Researcher: What is the target?

Modeller: A DUF771 domain-containing protein from Lactococcus, or possibly one domain of it. The binder, a nanobody, is modelled against a site made of loops.

Researcher: The target sequence is: MEQQMLTAQVTLVIPEDKVLIDKVEYQELKKSHLVTIDSMQEFCSYAGWSPDTMTKILLKPSIRNSIDIERNEEGWAYYGLGQGNHWWFLAEQAMDFIKNDLKKYIGK

The starting nanobody is: QVQLVESGGGLVQAEGSLRLSCLVSGDISNIKLMGWYRQAPGKQREFVARILPGGNTVYADSVRGRFTISKDNSKKTLYLQMGSLQPEDTAVYYCRLYSSGSYWGQGTQVTVSS

In silico complex, binder last:
């Protein structure tokens, strides 16, 4: 016996002070208000990469010299190496890196 | 919330020195970095110096060797010691702090006469 399906159209009224957006768009708006990203785990959650993989990429000398906030005026990543230190990132530049540069390292 | 109040600006002759101060008040837990920026008339705001939690410092090339950033945690104050000042250093100097948010002071005017 085949399952019978019934479809109905429903009209929902969105209050004037509300807007309907999809979950991905909401997450992008939420991320755009971040000032800092406060851990490697959080950074990797936005990138969809493992912390081990991301750390290996960020430790490459050419990358570190350009992004390390302690080495470069244009830096945006605080390298949390050693005891008592933890990674954190300036959010705007970090998200730009994920969007525009990270794909260059996929599978490499 | 965090508030930043700069002081120590003024008029100084070329080759002179000034020390800027930035008093930090409010919720200062988890400070990630502090720094100085400046904006000359008709120009965009530019980076001057920053100090990181471990005490490491970074300077713009134009001020390296002449300016020294430091902090006094007990006084909740960030400093910029400016030496060998030149007319090109004339600008409004702003304190900046990153913690759970990003904060700017109102700025203090530095004018270097020739």
């Amino acid at each position: 016996m085949e399952q019978q399906m019934l479809t109905a159209q429903v009209t929902l009224v969105i209050p004037e002070d509300k807007v309907l957006i999809d979950k991905v768009e909401y997450q992008e708006l939420k991320k755009s208000h971040l000032v800092t990203i406060d851990s490697m785990q959080e950074f990797c959650s936005y990138a969809g990469w493992s912390p081990d993989t991301m750390t290996k990429i960020l430790l490459k000398p050419s990358i570190r010299n350009s992004i390390d906030i302690e080495r470069n005026e244009e830096g945006w990543a605080y390298y949390g190496l050693g005891q008592g230190n933890h990674w954190w990132f300036l959010a705007e530049q970090a998200m730009d890196f994920i969007k525009n540069d990270l794909k260059k390292y996929i599978g490499k | 919330q965090v508030q930043l109040v700069e002081s120590g600006g003024g008029l100084v002759q070329a080759e002179g020195s000034l020390r800027l101060s930035c008093l930090v008040s409010g919720d200062i837990s988890n400070i990630k970095l502090m720094g100085w920026y400046r904006q000359a008339p008709g120009k965009q705001r530019e980076f001057v110096a920053r100090i990181l939690p471990g005490g490491n410092t970074v300077y713009a090339d134009s001020v390296r060797g002449r300016f020294t950033i430091s902090k006094d945690n007990s006084k909740k104050t960030l400093y910029l010691q400016m030496g060998s000042l030149q007319p090109e250093d004339t600008a409004v100097y702003y304190c900046r702090l990153y913690s759970s948010g990003s904060y700017w002071g109102q700025g203090t005017q530095v004018t270097v006469s020739s």

How do they meet?

Modeller: Numbering each chain sequentially, the nanobody's CDR1 reaches target D38, I69 and W88. CDR2 lies along the target's I69 to E73 stretch, and CDR3 meets V35 and L90. All structures and effects on binding here are computed, not measured. Each variant is compared with the incumbent, the best design so far.

Researcher: First come K32Y and L52F. In CDR1, K32 forms a salt bridge with target D38 and leans on W88. In CDR2, L52 contacts target E70, Y78 and W88. What happens?

Modeller: The pair is predicted to diminish binding sharply, and no reliable pose emerges. Tyrosine cannot keep the salt bridge, a plausible cost, but the mutations are not separated.

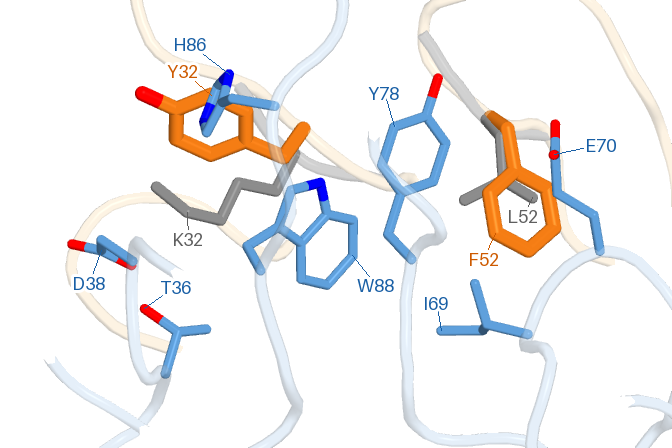
K32Y and L52F laid onto the earlier pose near target D38, E70, Y78 and W88, with old side chains gray, new ones orange and target residues blue. The close-ups each come from a single predicted structure, whose polar contacts are dashed; the text counts only contacts that most of the models share.

Researcher: What about V58I with Y98F? V58 in CDR2 rests against target E70, and Y98 in CDR3 against V35 and L90.

Modeller: This variant is predicted to diminish binding, and its placement is uncertain. It adds a carbon at 58 and removes a hydroxyl at 98, and either could matter.

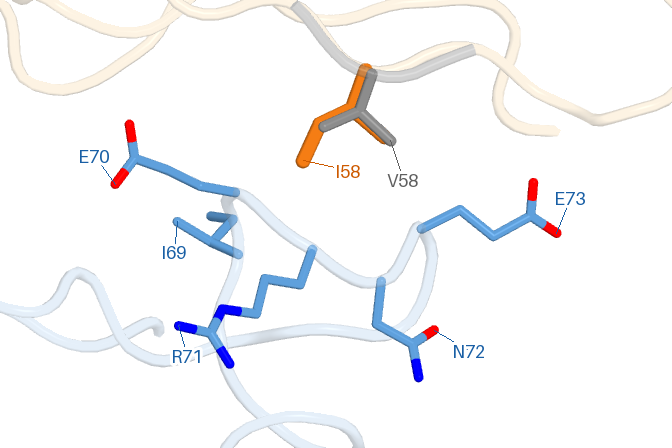
V58I beside the target's I69 to E73 stretch.

Researcher: Suppose Y98F comes with L33S instead. L33 in CDR1 touches target I69 and W88.

Modeller: That too is predicted to diminish binding, with no trustworthy pose. Serine may be too small and polar for those hydrophobic neighbours, though Y98F, shared with the previous variant, could also be responsible.

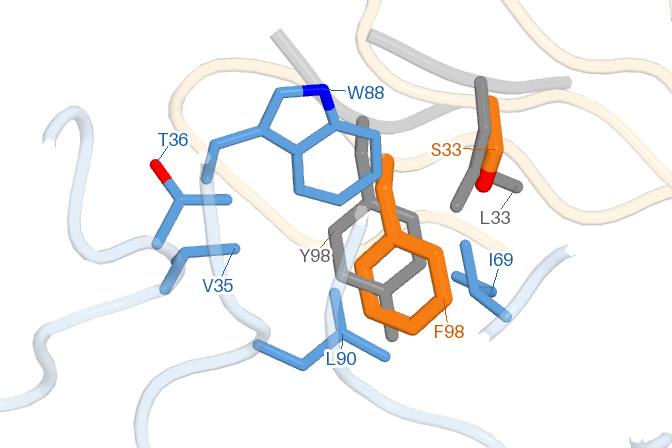
Y98F and L33S with target V35, I69, W88 and L90.

Researcher: S99 in CDR3 only grazes target T36. What does S99W do?

Modeller: Tryptophan is predicted to diminish binding and leaves the docking unresolved. So slight an original contact does little to explain this. Perhaps the bulky ring disturbs CDR3's shape.

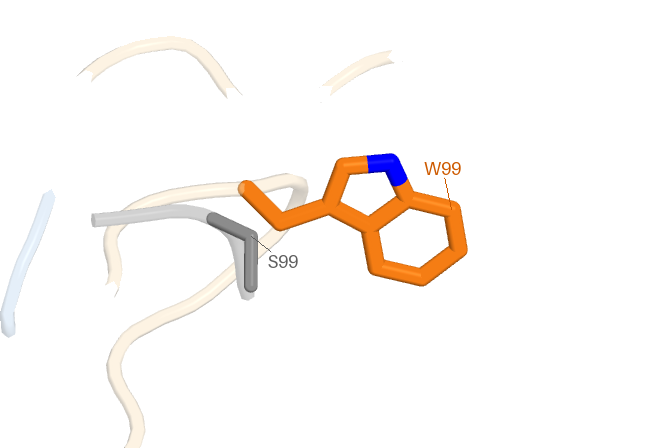
S99W, with no target residue close enough to be drawn.

Researcher: And V58Y alone, replacing the valine against target E70?

Modeller: It is predicted to diminish binding greatly. There is no dependable pose to inspect, but the space beside that target loop may be too tight for an aromatic ring.

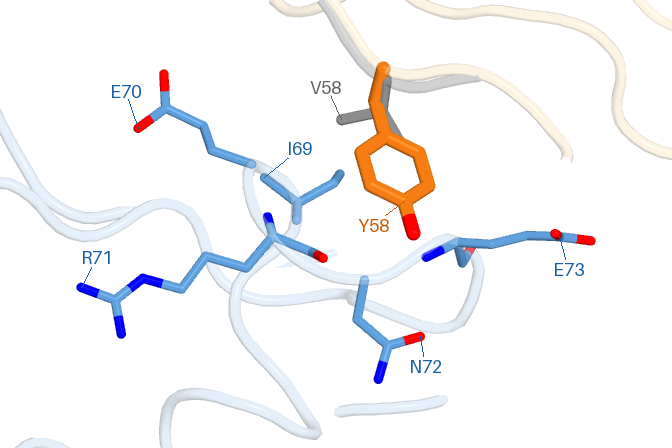
V58Y laid onto the earlier pose beside target I69 to E73.

Researcher: How does L52W fare, at the leucine touching target E70, Y78 and W88?

Modeller: By itself it is predicted to diminish binding steeply, and the nanobody finds no convincing position. Tryptophan's fused rings may exceed the room among those residues.

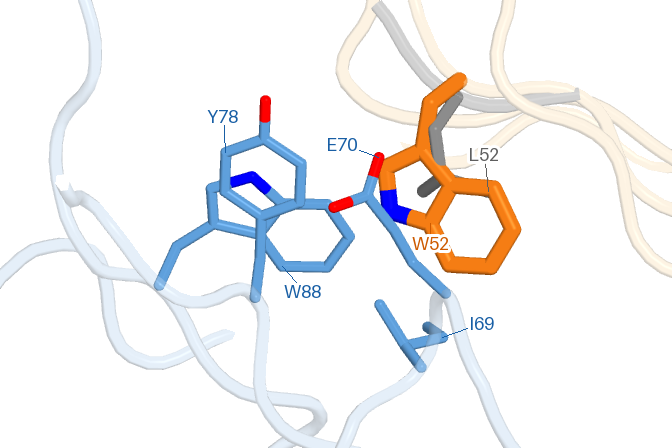
L52W laid onto the earlier pose among target I69, E70, Y78 and W88.

Researcher: Y98D puts an acid where tyrosine meets target V35 and L90. What follows?

Modeller: The mutation is predicted to diminish binding severely, with no settled pose. A short, charged side chain probably covers that hydrophobic patch poorly and is costly to take out of water.

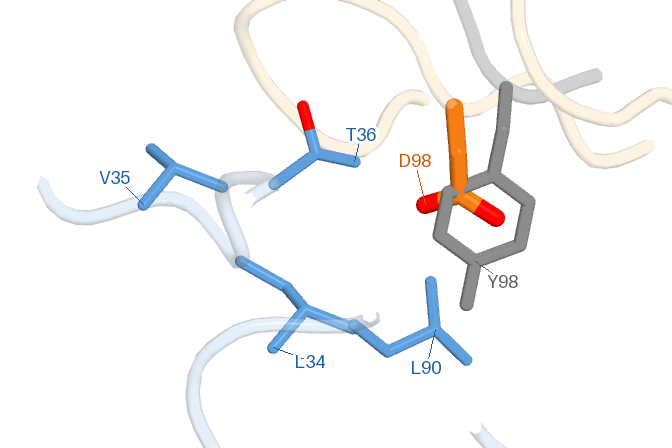
Y98D near target L34, V35, T36 and L90.

Researcher: Now L52F is paired with Y59K. L52 has its contacts with target E70, Y78 and W88, while Y59, also in CDR2, has no consistent partner.

Modeller: Together they are predicted to boost binding, and this variant becomes the incumbent. F52 keeps E70 and Y78 and trades W88 for I69. K59 brushes target E73, while the binder's N56 loses its packing against E70. The phenyl ring may fill its space better, and lysine may suit the acidic loop, but neither earns the credit alone. The result also casts suspicion on K32Y in the first variant.

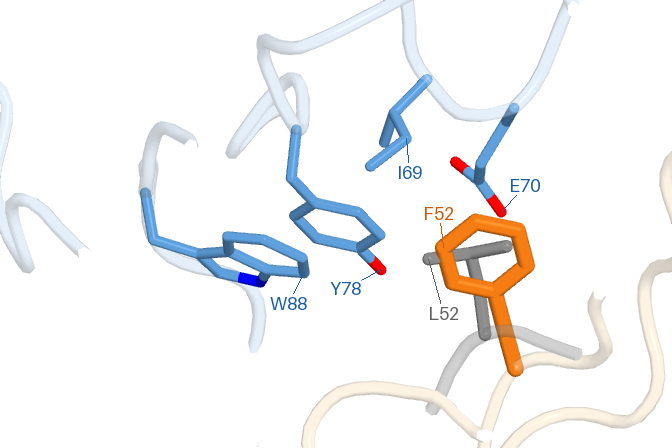
L52F among target I69, E70, Y78 and W88.

Researcher: From there, what about F52L with S99E? F52 lies against target I69, E70 and Y78, and S99 still skims T36.

Modeller: They are predicted to diminish binding heavily, and the pose becomes unreliable. Losing the ring may hurt, as may adding an acid near a site that already carries acids. This variant cannot distinguish the two.

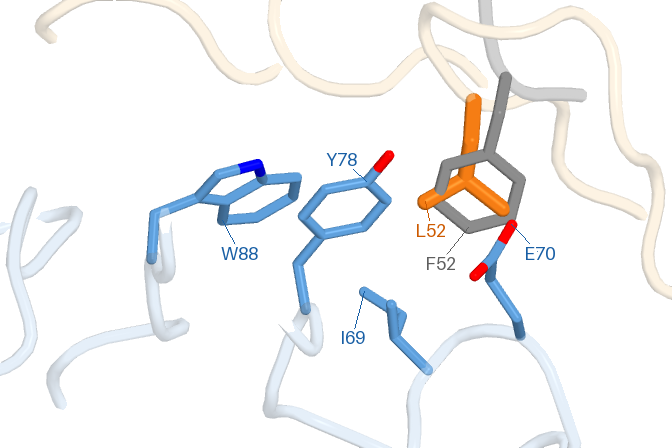
F52L with target I69, E70, Y78 and W88.

Researcher: Next are S99T and G101Q, both in CDR3. S99 lightly touches target T36, and G101 does the same with V35.

Modeller: This combination is predicted to boost binding, so both mutations join the incumbent. T99 and Q101 make the same faint contacts as before, which leaves the gain unexplained. A branched threonine and the loss of a flexible glycine might steady the loop.

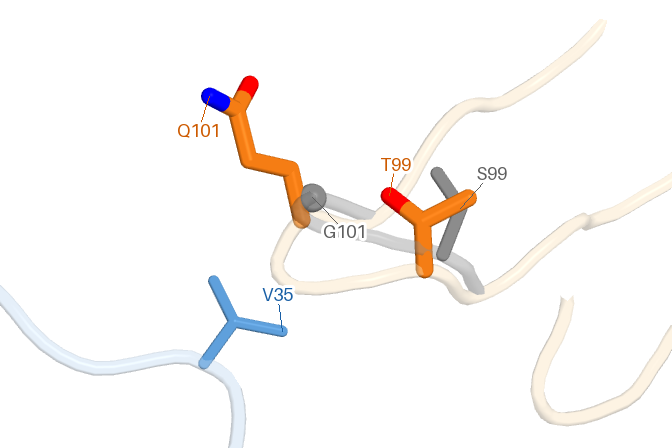
S99T and G101Q near target V35.

Researcher: What do K32Q and L33I do? K32 now meets target T36 as well as W88 and still pairs with D38. L33 contacts I69 and W88.

Modeller: They are predicted to diminish binding markedly, leaving no credible arrangement. Glutamine lacks the charge for the salt bridge, and isoleucine branches closer to the backbone than leucine. Either could unsettle CDR1.

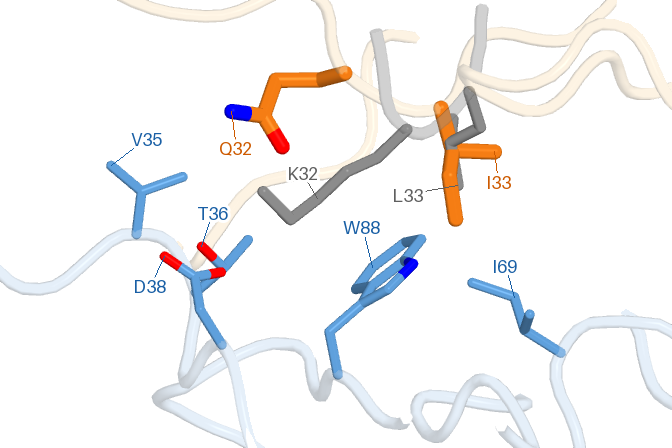
L33I and K32Q near target D38, I69 and W88.

Researcher: Consider K32R with F52Y, changing the lysine at target T36, D38 and W88 and the ring at I69, E70 and Y78.

Modeller: These are predicted to diminish binding by a wide margin, without a well-defined pose. Arginine keeps the charge but has a broader tip, and tyrosine adds a hydroxyl needing room and a partner. Which matters more is unresolved.

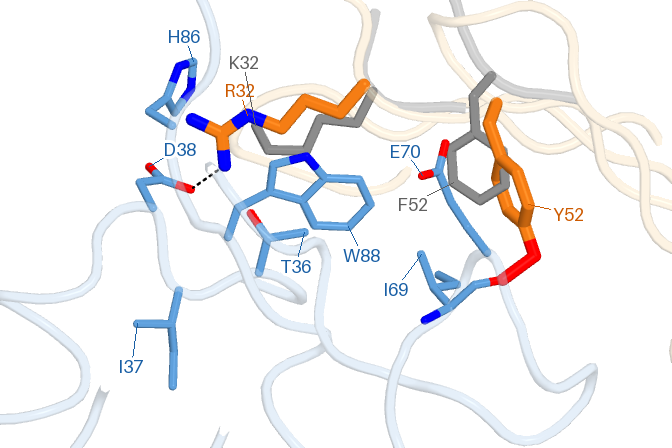
K32R and F52Y with target D38, I69, E70 and W88.

Researcher: And Y98L, at the tyrosine against target V35 and L90?

Modeller: Leucine is predicted to boost binding and is carried into the incumbent. L98 contacts target T36 and W88 instead, while the binder's L33 loses touch with I69. As the only mutation, it earns the credit. A compact, branched hydrophobic side chain seems to fit here better than tyrosine's ring or aspartate's charge, which is also consistent with the Y98F variants.

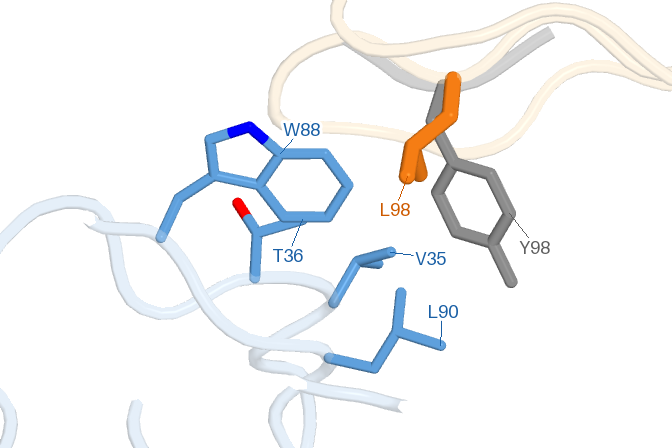
Y98L with target V35, T36, W88 and L90.

Researcher: What about R50N with K59R? R50 in CDR2 hydrogen-bonds to the backbone of target I69, N72 and E73, and presses against I69 and E73. K59 just reaches E73.

Modeller: The variant is predicted to diminish binding drastically. N50 makes no lasting contact with the target, while R59 grazes E73 as lysine did. That points to R50N, although it is not isolated: asparagine is probably too short to reach the loop's backbone.

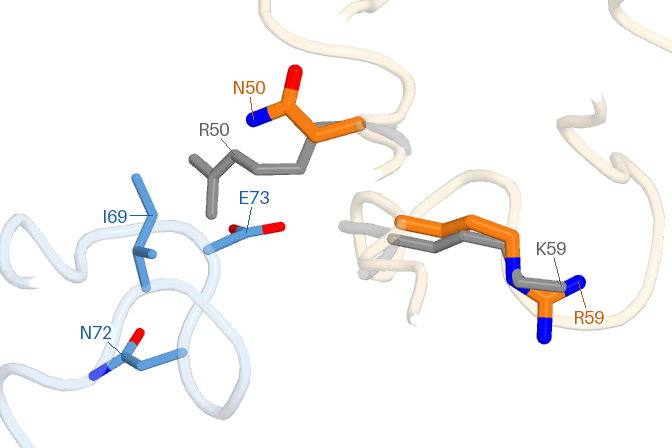
R50N and K59R beside target I69, N72 and E73.

Researcher: Take N56T with S102T. N56 in CDR2 hydrogen-bonds to both the side chain and backbone of target E70. S102 in CDR3 now only brushes V35.

Modeller: They are predicted to leave binding about the same, so the incumbent stays. T56 retains a hydrogen bond to E70 and rests against it, but loses the backbone bond. T102 remains marginal at V35. The new packing may offset the lost bond.

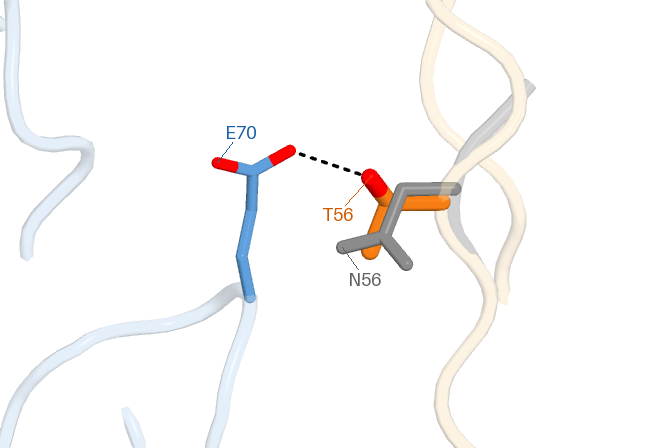
N56T beside target E70.

Researcher: How about R50K with F52Y? R50 holds the backbone of target I69, N72 and E73, and F52 meets I69, E70 and Y78.

Modeller: This pair is predicted to diminish binding strongly, and no placement is secure. Lysine keeps the charge but lacks arginine's flat, spread-out array of hydrogen-bond donors. F52Y is also suspect, having appeared in another large loss.

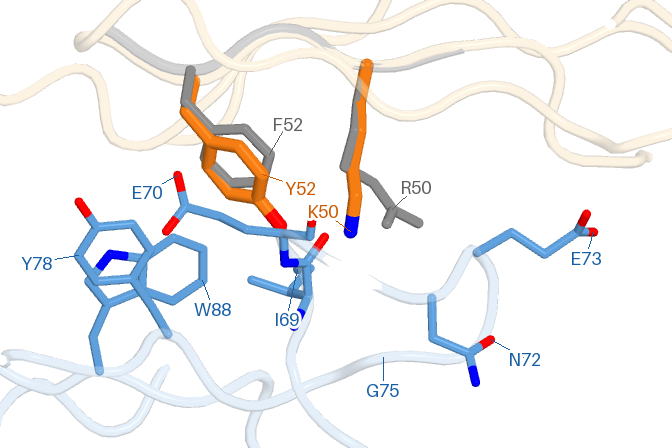
F52Y and R50K laid onto the earlier pose near target I69, E70, N72, E73 and Y78.

Researcher: Which design comes out best overall?

Modeller: The one carrying L52F, Y59K, Y98L, S99T and G101Q. It is predicted to boost binding greatly over the start, though confidence in its interface is moderate.

Its sequence is: QVQLVESGGGLVQAEGSLRLSCLVSGDISNIKLMGWYRQAPGKQREFVARIFPGGNTVKADSVRGRFTISKDNSKKTLYLQMGSLQPEDTAVYYCRLLTSQSYWGQGTQVTVSS

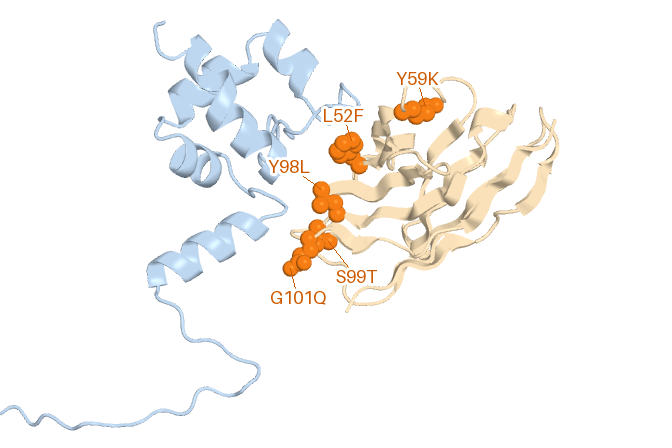
The final complex, with the target pale blue, the binder pale orange and side chains that differ from the start as orange spheres.

Researcher: What does this target want from a binder?

Modeller: The predictions favor holding its I69 to E73 loop with arginine at binder position 50 for the backbone and a small hydrogen-bonding residue at 56 for E70. Phenylalanine at 52 covers target I69, E70 and Y78, and a compact valine at 58 fits against E70 and E73. The framework's F47 and D61 also meet E73. D61 hydrogen-bonds to it through backbone but brings a like charge close.

Around target W88, they favor lysine at 32, paired with D38, and leucines at 33 and 98. K59, T99 and Q101 belong to the preferred design, but their individual contributions are unknown.

The clearest things to avoid are tryptophan at 52 or 99, tyrosine at 58 and aspartate at 98. Replacing K32 or R50, even with the same charge, or putting tyrosine at 52 also accompanies large predicted losses, though only in paired mutations.